# Worked Problems in Binder Design: A DUF1436 Family Protein

The target is a DUF1436 family protein from Methylocystis heyeri, and the binder is a 94-residue miniprotein.

Target sequence: MWPPDPVFSKAERYVRCYRNWQAEAMRRYGYKTKRAFHKNMDWCITKRSEGKITIQPHKRDAKPEYWEDLPSEKDVVIAETNDAAVVGAALRLALERCE

Starting binder sequence: DSSPRAPLAFETGVSSDDSVGREIRRRLRENGVPVDVPVDRDGDDVVRQFLAFDADDATIAIALQVFYDVAAEAEASGSDEVTVVIGYARFRPA

A model of the two together, with the target as the first chain:
């Protein structure tokens, strides 16, 4: 289930919510198939811990709708901040590291 | 990526009761974050989606602060673990 943490006990509902998001993104950006959507999307996940924001780039799995972790050396780590330019630059750097 | 400012979208799931999801939505609206939130008709599911398309850097920074602040507040007030998954997507032309 993408991009779920396996601790979610209501996986079926999360899959439904993800599919709604995917369908809207496909409509909005003109993708005709899930494969085209998956191929043309870069994906990052954020977490916050101990006063820092870590942005984790991912790579596409061969299976559609799945993403693989990259080594933690690829993570972009910044101090927690409300500065939009700092957050945006860090996110775009992490997106450039996606595979 | 041929574009340094390609449009971004985000999706997040929150594993908590309806009150956490409502508070997140309230704060996002208060701060002018344009989120498109699908209706979850089951009503008792603790996973909520908050969707934004074509978000700029300011919107992303505000959304991050709201998500993490509300999660921290809920945990401090005695809620069980509040899981926030925040994904960011960059879309290229098909």

Every structure and every effect on binding described here is computed, taken from a structure prediction model and its scoring of the interface, and none is measured.

## 1. Asp54Gln

Problem: The baseline, meaning the best design so far, is at first the starting design. Its Asp54 sits in a loop. What does the mutation Asp54Gln do to predicted binding?

Solution: The mutant is inferior by the score. In the baseline, Asp54 hydrogen-bonds to the target's Tyr29, whereas Gln54 has no lasting contact with the target. The pose also shifts, and binder residues Glu11, Asp45 and Gln49 lose contacts with the target's Trp21, Arg13 and Cys17. Perhaps uncharged glutamine is a poorer partner than aspartate for a tyrosine hydroxyl. The mutation is dropped.

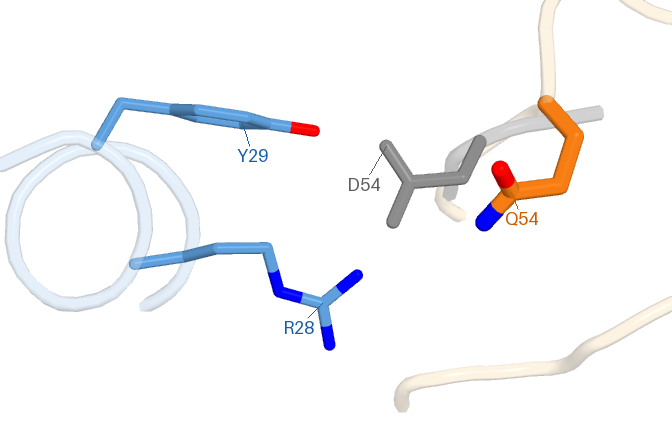
Close-up of Asp54Gln, with the old side chain in gray, the new one in orange and the target's Arg28 and Tyr29 in blue. Only one of the repeated predictions is pictured each time, with dashes for its possible hydrogen bonds; the text follows the consensus of the predictions, so the two can differ.

## 2. Glu11Gln

Problem: Glu11 lies in the binder's first strand. Starting again from the unchanged baseline, how does Glu11Gln score?

Solution: Predicted affinity stays about the same. Glu11 rests against the target's Trp21, and so does Gln11. Elsewhere, the binder's Tyr68 loses a hydrogen bond to Thr46, while Ala94 gains contact with Gly30. The two side chains are nearly equal in size, which may be why the swap matters so little. The baseline stands.

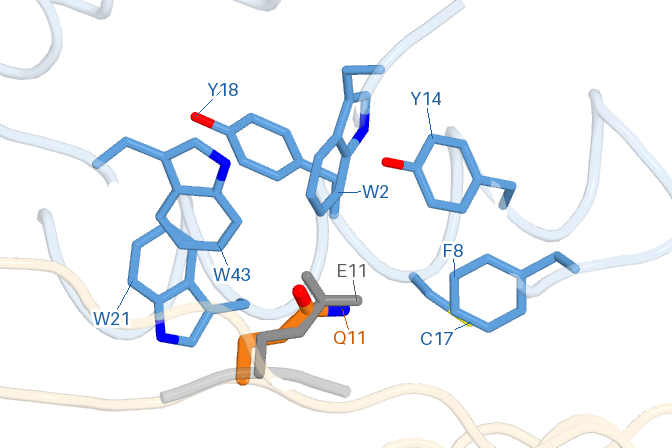
Close-up of Glu11Gln, with target residues including Tyr14, Cys17, Trp21 and Trp43.

## 3. Arg90Trp

Problem: Arg90 is in the binder's third strand. Does Arg90Trp raise or lower the score of the same baseline?

Solution: Neither, to any clear degree: the mutant scores level with the baseline. Arg90 forms a salt bridge with the target's Asp42, hydrogen-bonds to the backbone of Leu95 and lies against Leu95. Trp90 gives up the first two, but it keeps the backbone pairing with Asp42 and the contact with Leu95, and it adds Glu96. The broad aromatic surface possibly offsets the lost charge pairing. The mutation is not carried forward.

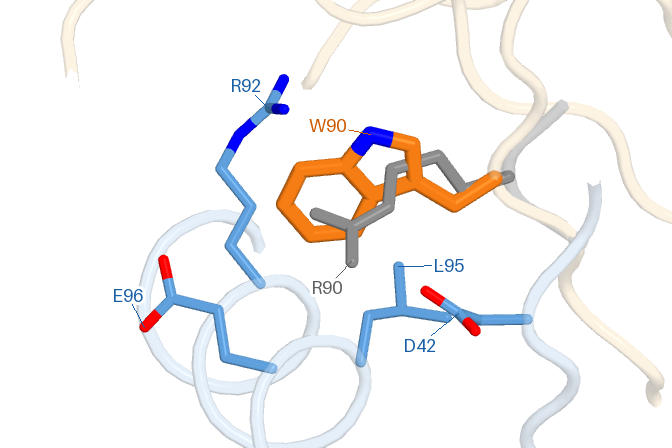
Close-up of Arg90Trp, with the target's Asp42, Arg92, Leu95 and Glu96.

## 4. Asp54Gln/Asp57Tyr

Problem: Asp54Gln returns, now joined by Asp57Tyr in the second helix. How does the double mutant compare with the baseline?

Solution: It is predicted to bind far more weakly. In the baseline, Asp57 touches the target's Ala84 and Gly88 and forms a salt bridge with Arg92. For the mutant, the model finds no placement it trusts, so contacts at either new residue cannot be read. Asp54Gln alone costs less, so the extra loss points to Asp57Tyr, at least in this pairing. A likely reason is that neutral tyrosine cannot replace the charge facing Arg92. Both mutations are dropped.

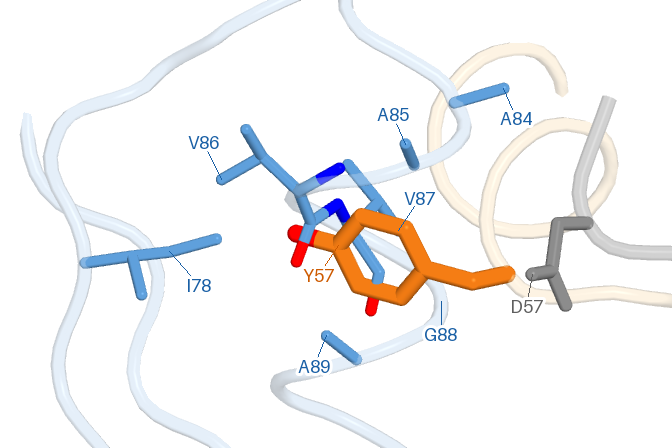
Close-up of Asp57Tyr, with the variant laid onto the earlier design's pose and target residues including Ala84, Val87 and Gly88.

## 5. Tyr88Lys

Problem: Tyr88 sits mid-strand in the binder's third strand. What follows from Tyr88Lys in the unchanged baseline?

Solution: Predicted binding is weaker. Tyr88 pairs through its backbone with the target's Cys44, and its side chain lies against Thr46 and Leu91. Lys88 pairs with Asp42 instead and touches Leu95. The neighbors move too: Ile86 now pairs with Cys44 rather than Thr46, and Val84 takes over Thr46. A charged lysine probably suits the greasy surface near Leu91 poorly. The baseline is kept.

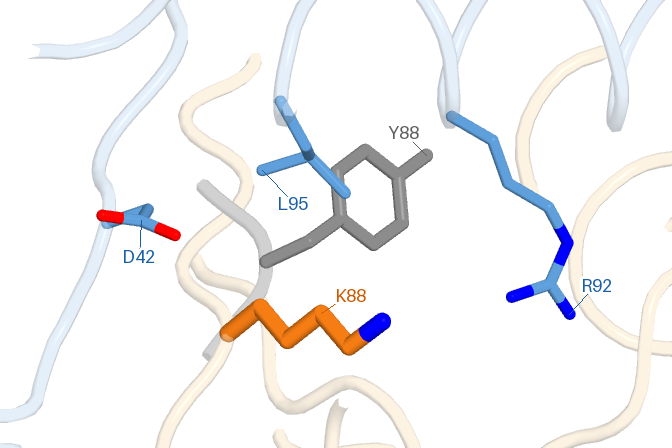
Close-up of Tyr88Lys, with the old binder laid onto the new pose and the target's Asp42, Arg92 and Leu95 shown.

## 6. Phe10Leu

Problem: Phe10 belongs to the binder's first strand. Is Phe10Leu superior or inferior to the same baseline?

Solution: Inferior, by the score. Phe10 makes only a light contact with the target's Trp21, and Leu10 makes no steady one. The pose shifts as well: Glu11 leaves Trp21 and Gln49 leaves Cys17, while Val37 reaches Trp21 and Leu64 reaches Thr46. Leucine is smaller and not aromatic, so it may simply offer Trp21 less. Phe10 stays.

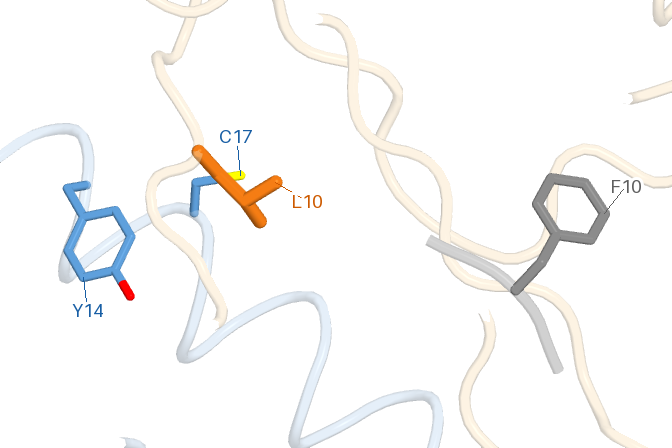
Close-up of Phe10Leu, with the old binder laid onto the new pose and the target's Tyr14 and Cys17 shown.

## 7. Asp44Glu/Tyr68Trp

Problem: Asp44 is in a loop and Tyr68 in the second helix. What do Asp44Glu and Tyr68Trp together do to the baseline?

Solution: Predicted binding is much the same. Residue 44 has no steady contact with the target before or after. Tyr68 hydrogen-bonds to the side chain and backbone of the target's Thr46 and lies against Lys47 and Arg48; Trp68 loses those bonds, keeps Arg48 and gains Ile53. Tryptophan's larger nonpolar surface might compensate for the missing bonds. Neither mutation is adopted.

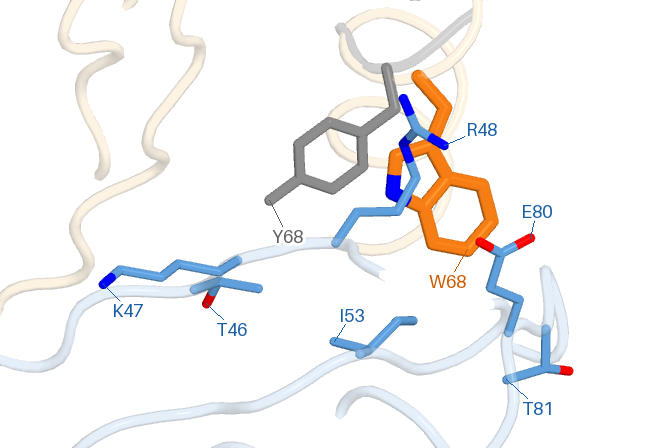
Close-up of Tyr68Trp, with target residues including Thr46, Lys47, Arg48 and Ile53.

## 8. Glu11Leu/Tyr88Phe

Problem: Two positions seen before, one in the first strand and one in the third, change together: Glu11Leu and Tyr88Phe. Where does the mutant score?

Solution: It scores above the baseline. Glu11 touches the target's Trp21, yet Leu11 shows no steady contact in this model. Phe88 keeps everything Tyr88 has: the backbone pairing with Cys44 and the contacts with Thr46 and Leu91. Gln49 gains a hydrogen bond to Asn20. These contacts do not fully explain the gain, and the pair cannot be separated. Both mutations are carried forward, and this mutant becomes the baseline.

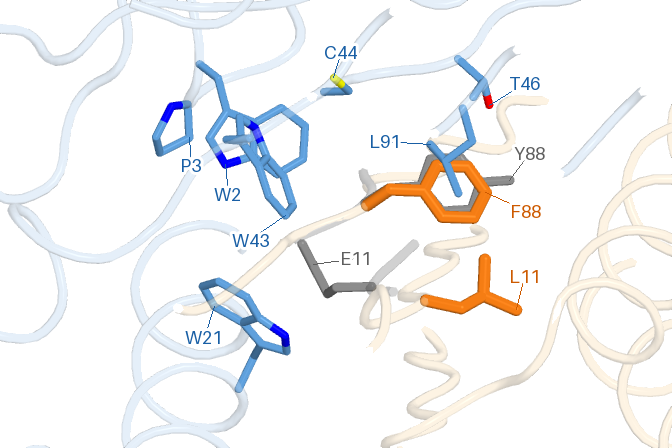
Close-up of Glu11Leu/Tyr88Phe, with target residues including Trp21, Trp43, Cys44, Thr46 and Leu91.

## 9. Pro38Glu/Ala89Phe

Problem: Into the new baseline go Pro38Glu, in a loop, and Ala89Phe, in the third strand. Does predicted affinity move?

Solution: It barely changes. Pro38 grazes the target's Asn20, and Glu38 grazes Asn20 and Cys17. Ala89 lies against Trp21 and Trp43; Phe89 keeps both and adds Met41. Meanwhile Gln49 loses its hydrogen bond to Asn20, and Asp69 gains a salt bridge with Arg48. The extra aromatic surface perhaps only balances what is lost elsewhere. The baseline remains as it was.

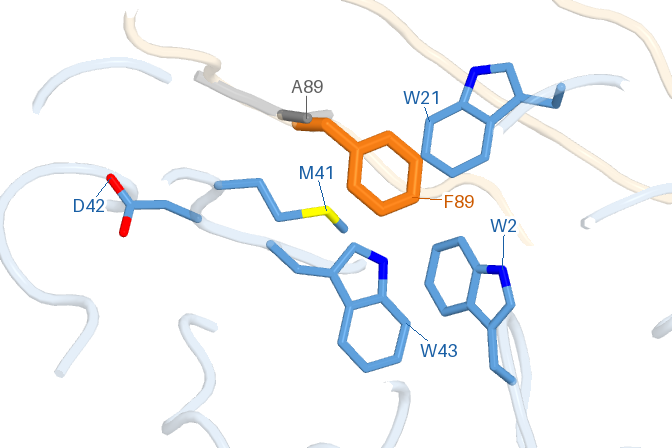
Close-up of Ala89Phe, with target residues including Trp21, Met41 and Trp43.

## 10. Gly13Met

Problem: Gly13, in the first strand, has no side chain. What is the predicted effect of Gly13Met on the current baseline?

Solution: The mutant is predicted to bind more tightly. Gly13 has no steady contact with the target, while Met13 lies against Trp2, Tyr14 and Cys17. Nearby, Ala6 and Leu8 gain contacts with the target's Arg92 and Leu91, although Asp40 loses a salt bridge with Arg16. The simplest inference is that a long nonpolar side chain covers a surface that glycine leaves bare. Gly13Met joins Glu11Leu and Tyr88Phe in the baseline.

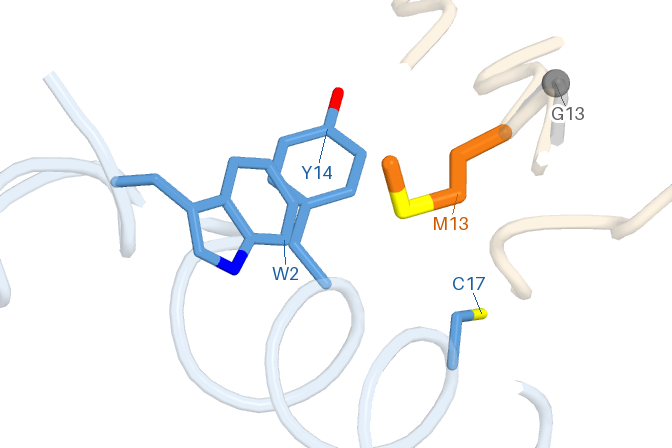
Close-up of Gly13Met, with the target's Trp2, Tyr14 and Cys17.

## 11. Asp40Glu/Asp42Glu

Problem: Asp40 and Asp42 share a binder loop. Do Asp40Glu and Asp42Glu, which lengthen both acids, alter the score of this baseline?

Solution: Not noticeably. Neither aspartate has a steady contact in the baseline. Glu42 forms a salt bridge with the target's Arg13, and Glu40 comes lightly near Arg13 and Arg16. On the other side, Gln49 loses contact with Asn20, and the binder's Arg5 moves against the target's Arg92, a like charge. That may cancel some of the benefit. Both aspartates stay.

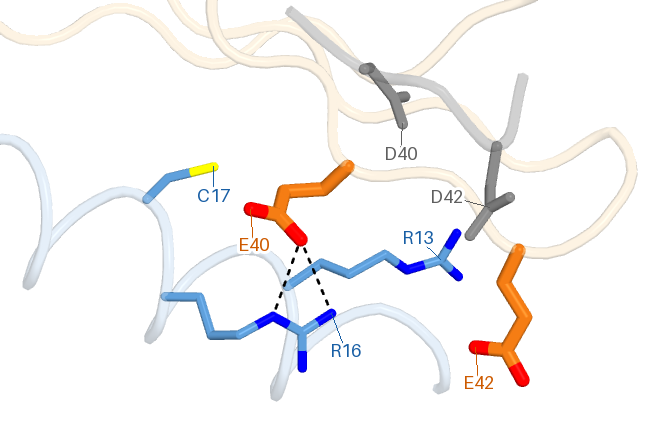
Close-up of Asp40Glu/Asp42Glu, with the old binder laid onto the new pose and the target's Arg13, Arg16 and Cys17 shown.

## 12. Phe10Val/Asp42Glu

Problem: Asp42Glu is tried again, this time with Phe10Val in the first strand. How does the mutant rank against the baseline?

Solution: The two are about even. Phe10 hydrogen-bonds through its backbone to the target's Trp21; Val10 loses that bond but lies against Trp21 and Trp43. Glu42 forms salt bridges with Arg13 and Arg16, where Asp42 has no steady contact. Ala6 and Leu8, however, lose their contacts with the target's Arg92. Gains and losses plausibly offset each other. Nothing is carried forward.

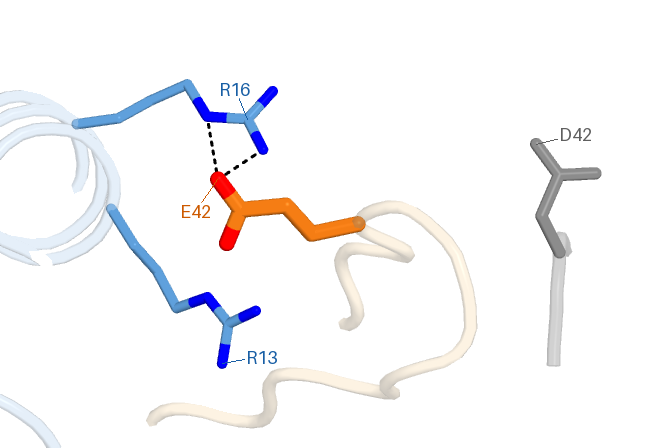
Close-up of Asp42Glu, with the old binder laid onto the new pose and the target's Arg13 and Arg16 shown.

## 13. Leu51Phe

Problem: Leu51 is in the binder's second strand. What does Leu51Phe do to the same baseline?

Solution: The score is essentially unchanged. Leu51 rests against the target's Trp21, and Phe51 touches both Trp21 and Asn20. Gln49 loses its hydrogen bond and contact with Asn20, so the bulkier ring may just take over a place already filled. Leu51 is retained.

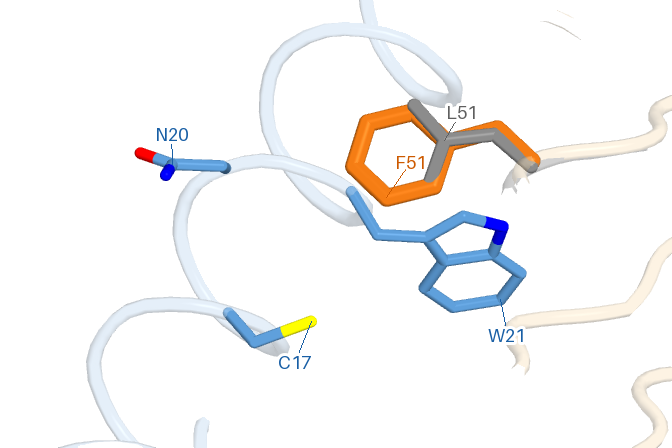
Close-up of Leu51Phe, with the target's Cys17, Asn20 and Trp21.

## 14. Phe53Leu/Phe91Ala

Problem: Two phenylalanines shrink at once: Phe53Leu in a loop and Phe91Ala in the third strand. What is the outcome?

Solution: The mutant scores below the baseline. Phe53 lies against the target's Trp21, Glu24, Ala25, Arg28 and Tyr29, and Leu53 keeps no steady contact. Phe91 touches Tyr29, Tyr31, Phe37 and Met41, of which Ala91 keeps only Tyr29. Lost aromatic surface is the likely cause, though the two shares cannot be told apart. Both phenylalanines remain.

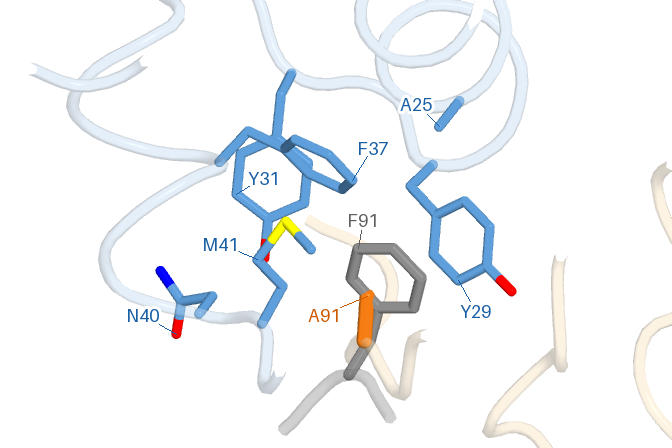
Close-up of Phe91Ala, with target residues including Tyr29, Tyr31, Phe37 and Met41.

## 15. Ala71Lys/Ala89Arg

Problem: Two alanines become basic, Ala71Lys in the second helix and Ala89Arg in the third strand. Is the mutant predicted to bind more tightly or more weakly?

Solution: More weakly. Ala71 lightly touches the target's Arg48, and Lys71 has no steady contact, as might be expected between like charges. Arg89 keeps Ala89's contacts with Trp21 and Met41 and even adds Trp43, so contacts at that position do not explain the drop. Which mutation does the harm stays open, and neither is kept.

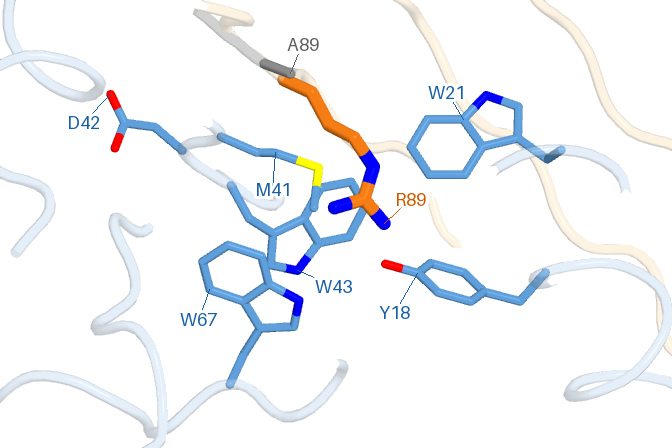
Close-up of Ala89Arg, with target residues including Trp21, Met41, Asp42 and Trp43.

## 16. Arg92Glu

Problem: The binder's own Arg92 follows the third strand, in a loop. How does reversing its charge, Arg92Glu, affect the baseline?

Solution: Predicted affinity decreases. The binder's Arg92 pairs through its backbone with the target's Asn40 and forms a salt bridge with Asp42, despite sitting near the like-charged Arg60. Glu92 loses both links and gains only a backbone hydrogen bond to Tyr31. A negative side chain would be expected to repel Asp42. The arginine stays.

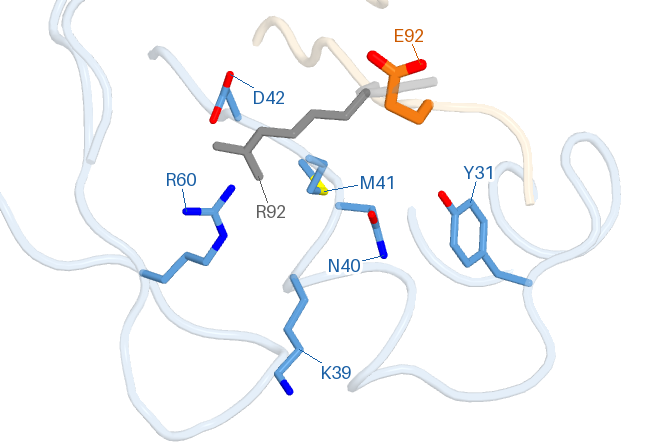
Close-up of Arg92Glu, with target residues including Tyr31, Asn40, Asp42 and Arg60.

## 17. Phe88Val

Problem: Position 88, now phenylalanine, is revisited with Phe88Val. Does the score change?

Solution: Hardly at all. Val88 keeps the backbone pairing with the target's Cys44 and the contact with Leu91, but loses Thr46. Gln49 also lets go of Asn20. Valine is smaller but still nonpolar, which probably suits Leu91 well enough. Phe88 remains.

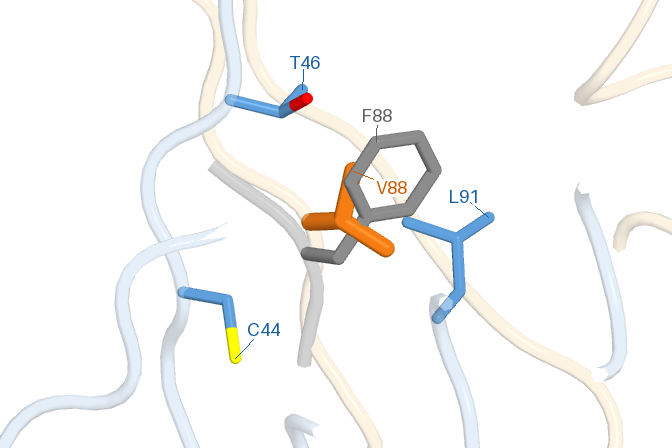
Close-up of Phe88Val, with the target's Cys44, Thr46 and Leu91.

## The best design

The overall best is the mutant from Problem 10, which carries Glu11Leu, Tyr88Phe and Gly13Met. It scores far above the starting design, with a confidently predicted interface, though whether it really binds is unknown.

Final binder sequence: DSSPRAPLAFLTMVSSDDSVGREIRRRLRENGVPVDVPVDRDGDDVVRQFLAFDADDATIAIALQVFYDVAAEAEASGSDEVTVVIGFARFRPA

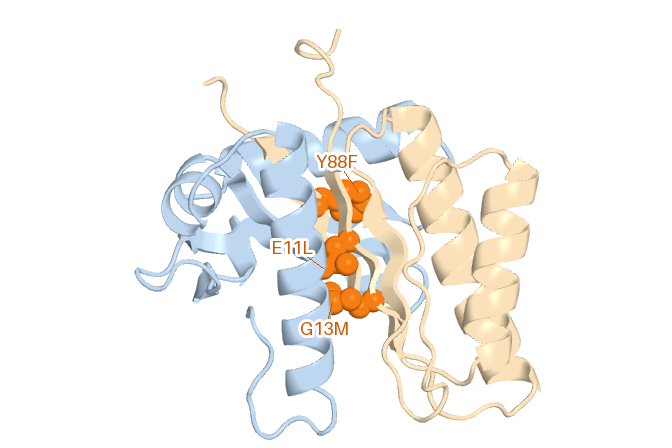
The whole final complex, with the target in pale blue, the binder in pale orange and the side chains that differ from the start as orange spheres.

## What this target wants from a binder

The predictions favor nonpolar side chains over the target's Trp21, Tyr14 and Leu91. Met13 has the clearest support, since it was tested alone. Leu11 is promising, but it arrived together with Tyr88Phe. Position 88 accepts phenylalanine or valine about equally, and lysine there is unfavorable. Position 51 takes leucine or phenylalanine. At position 10, leucine scores worse than phenylalanine, yet valine breaks even in a later baseline alongside Asp42Glu, so the need for an aromatic is uncertain.

Phe53 and Phe91 are best kept large and aromatic, although they were only shrunk together. Ala89 tolerates phenylalanine in one pair; arginine is doubtful, having failed only beside Ala71Lys.

Charge matters at the edges. The binder's Arg92 should stay positive opposite the target's Asp42, while Arg90 can give way to tryptophan at no clear cost. Asp57 faces the target's Arg92, and replacing it with tyrosine looks costly, though that was seen only alongside Asp54Gln. Asp54 is also better left alone. Longer acids at positions 40 and 42 reach the target's arginines without improving the score, a reminder that a new salt bridge is not always a gain.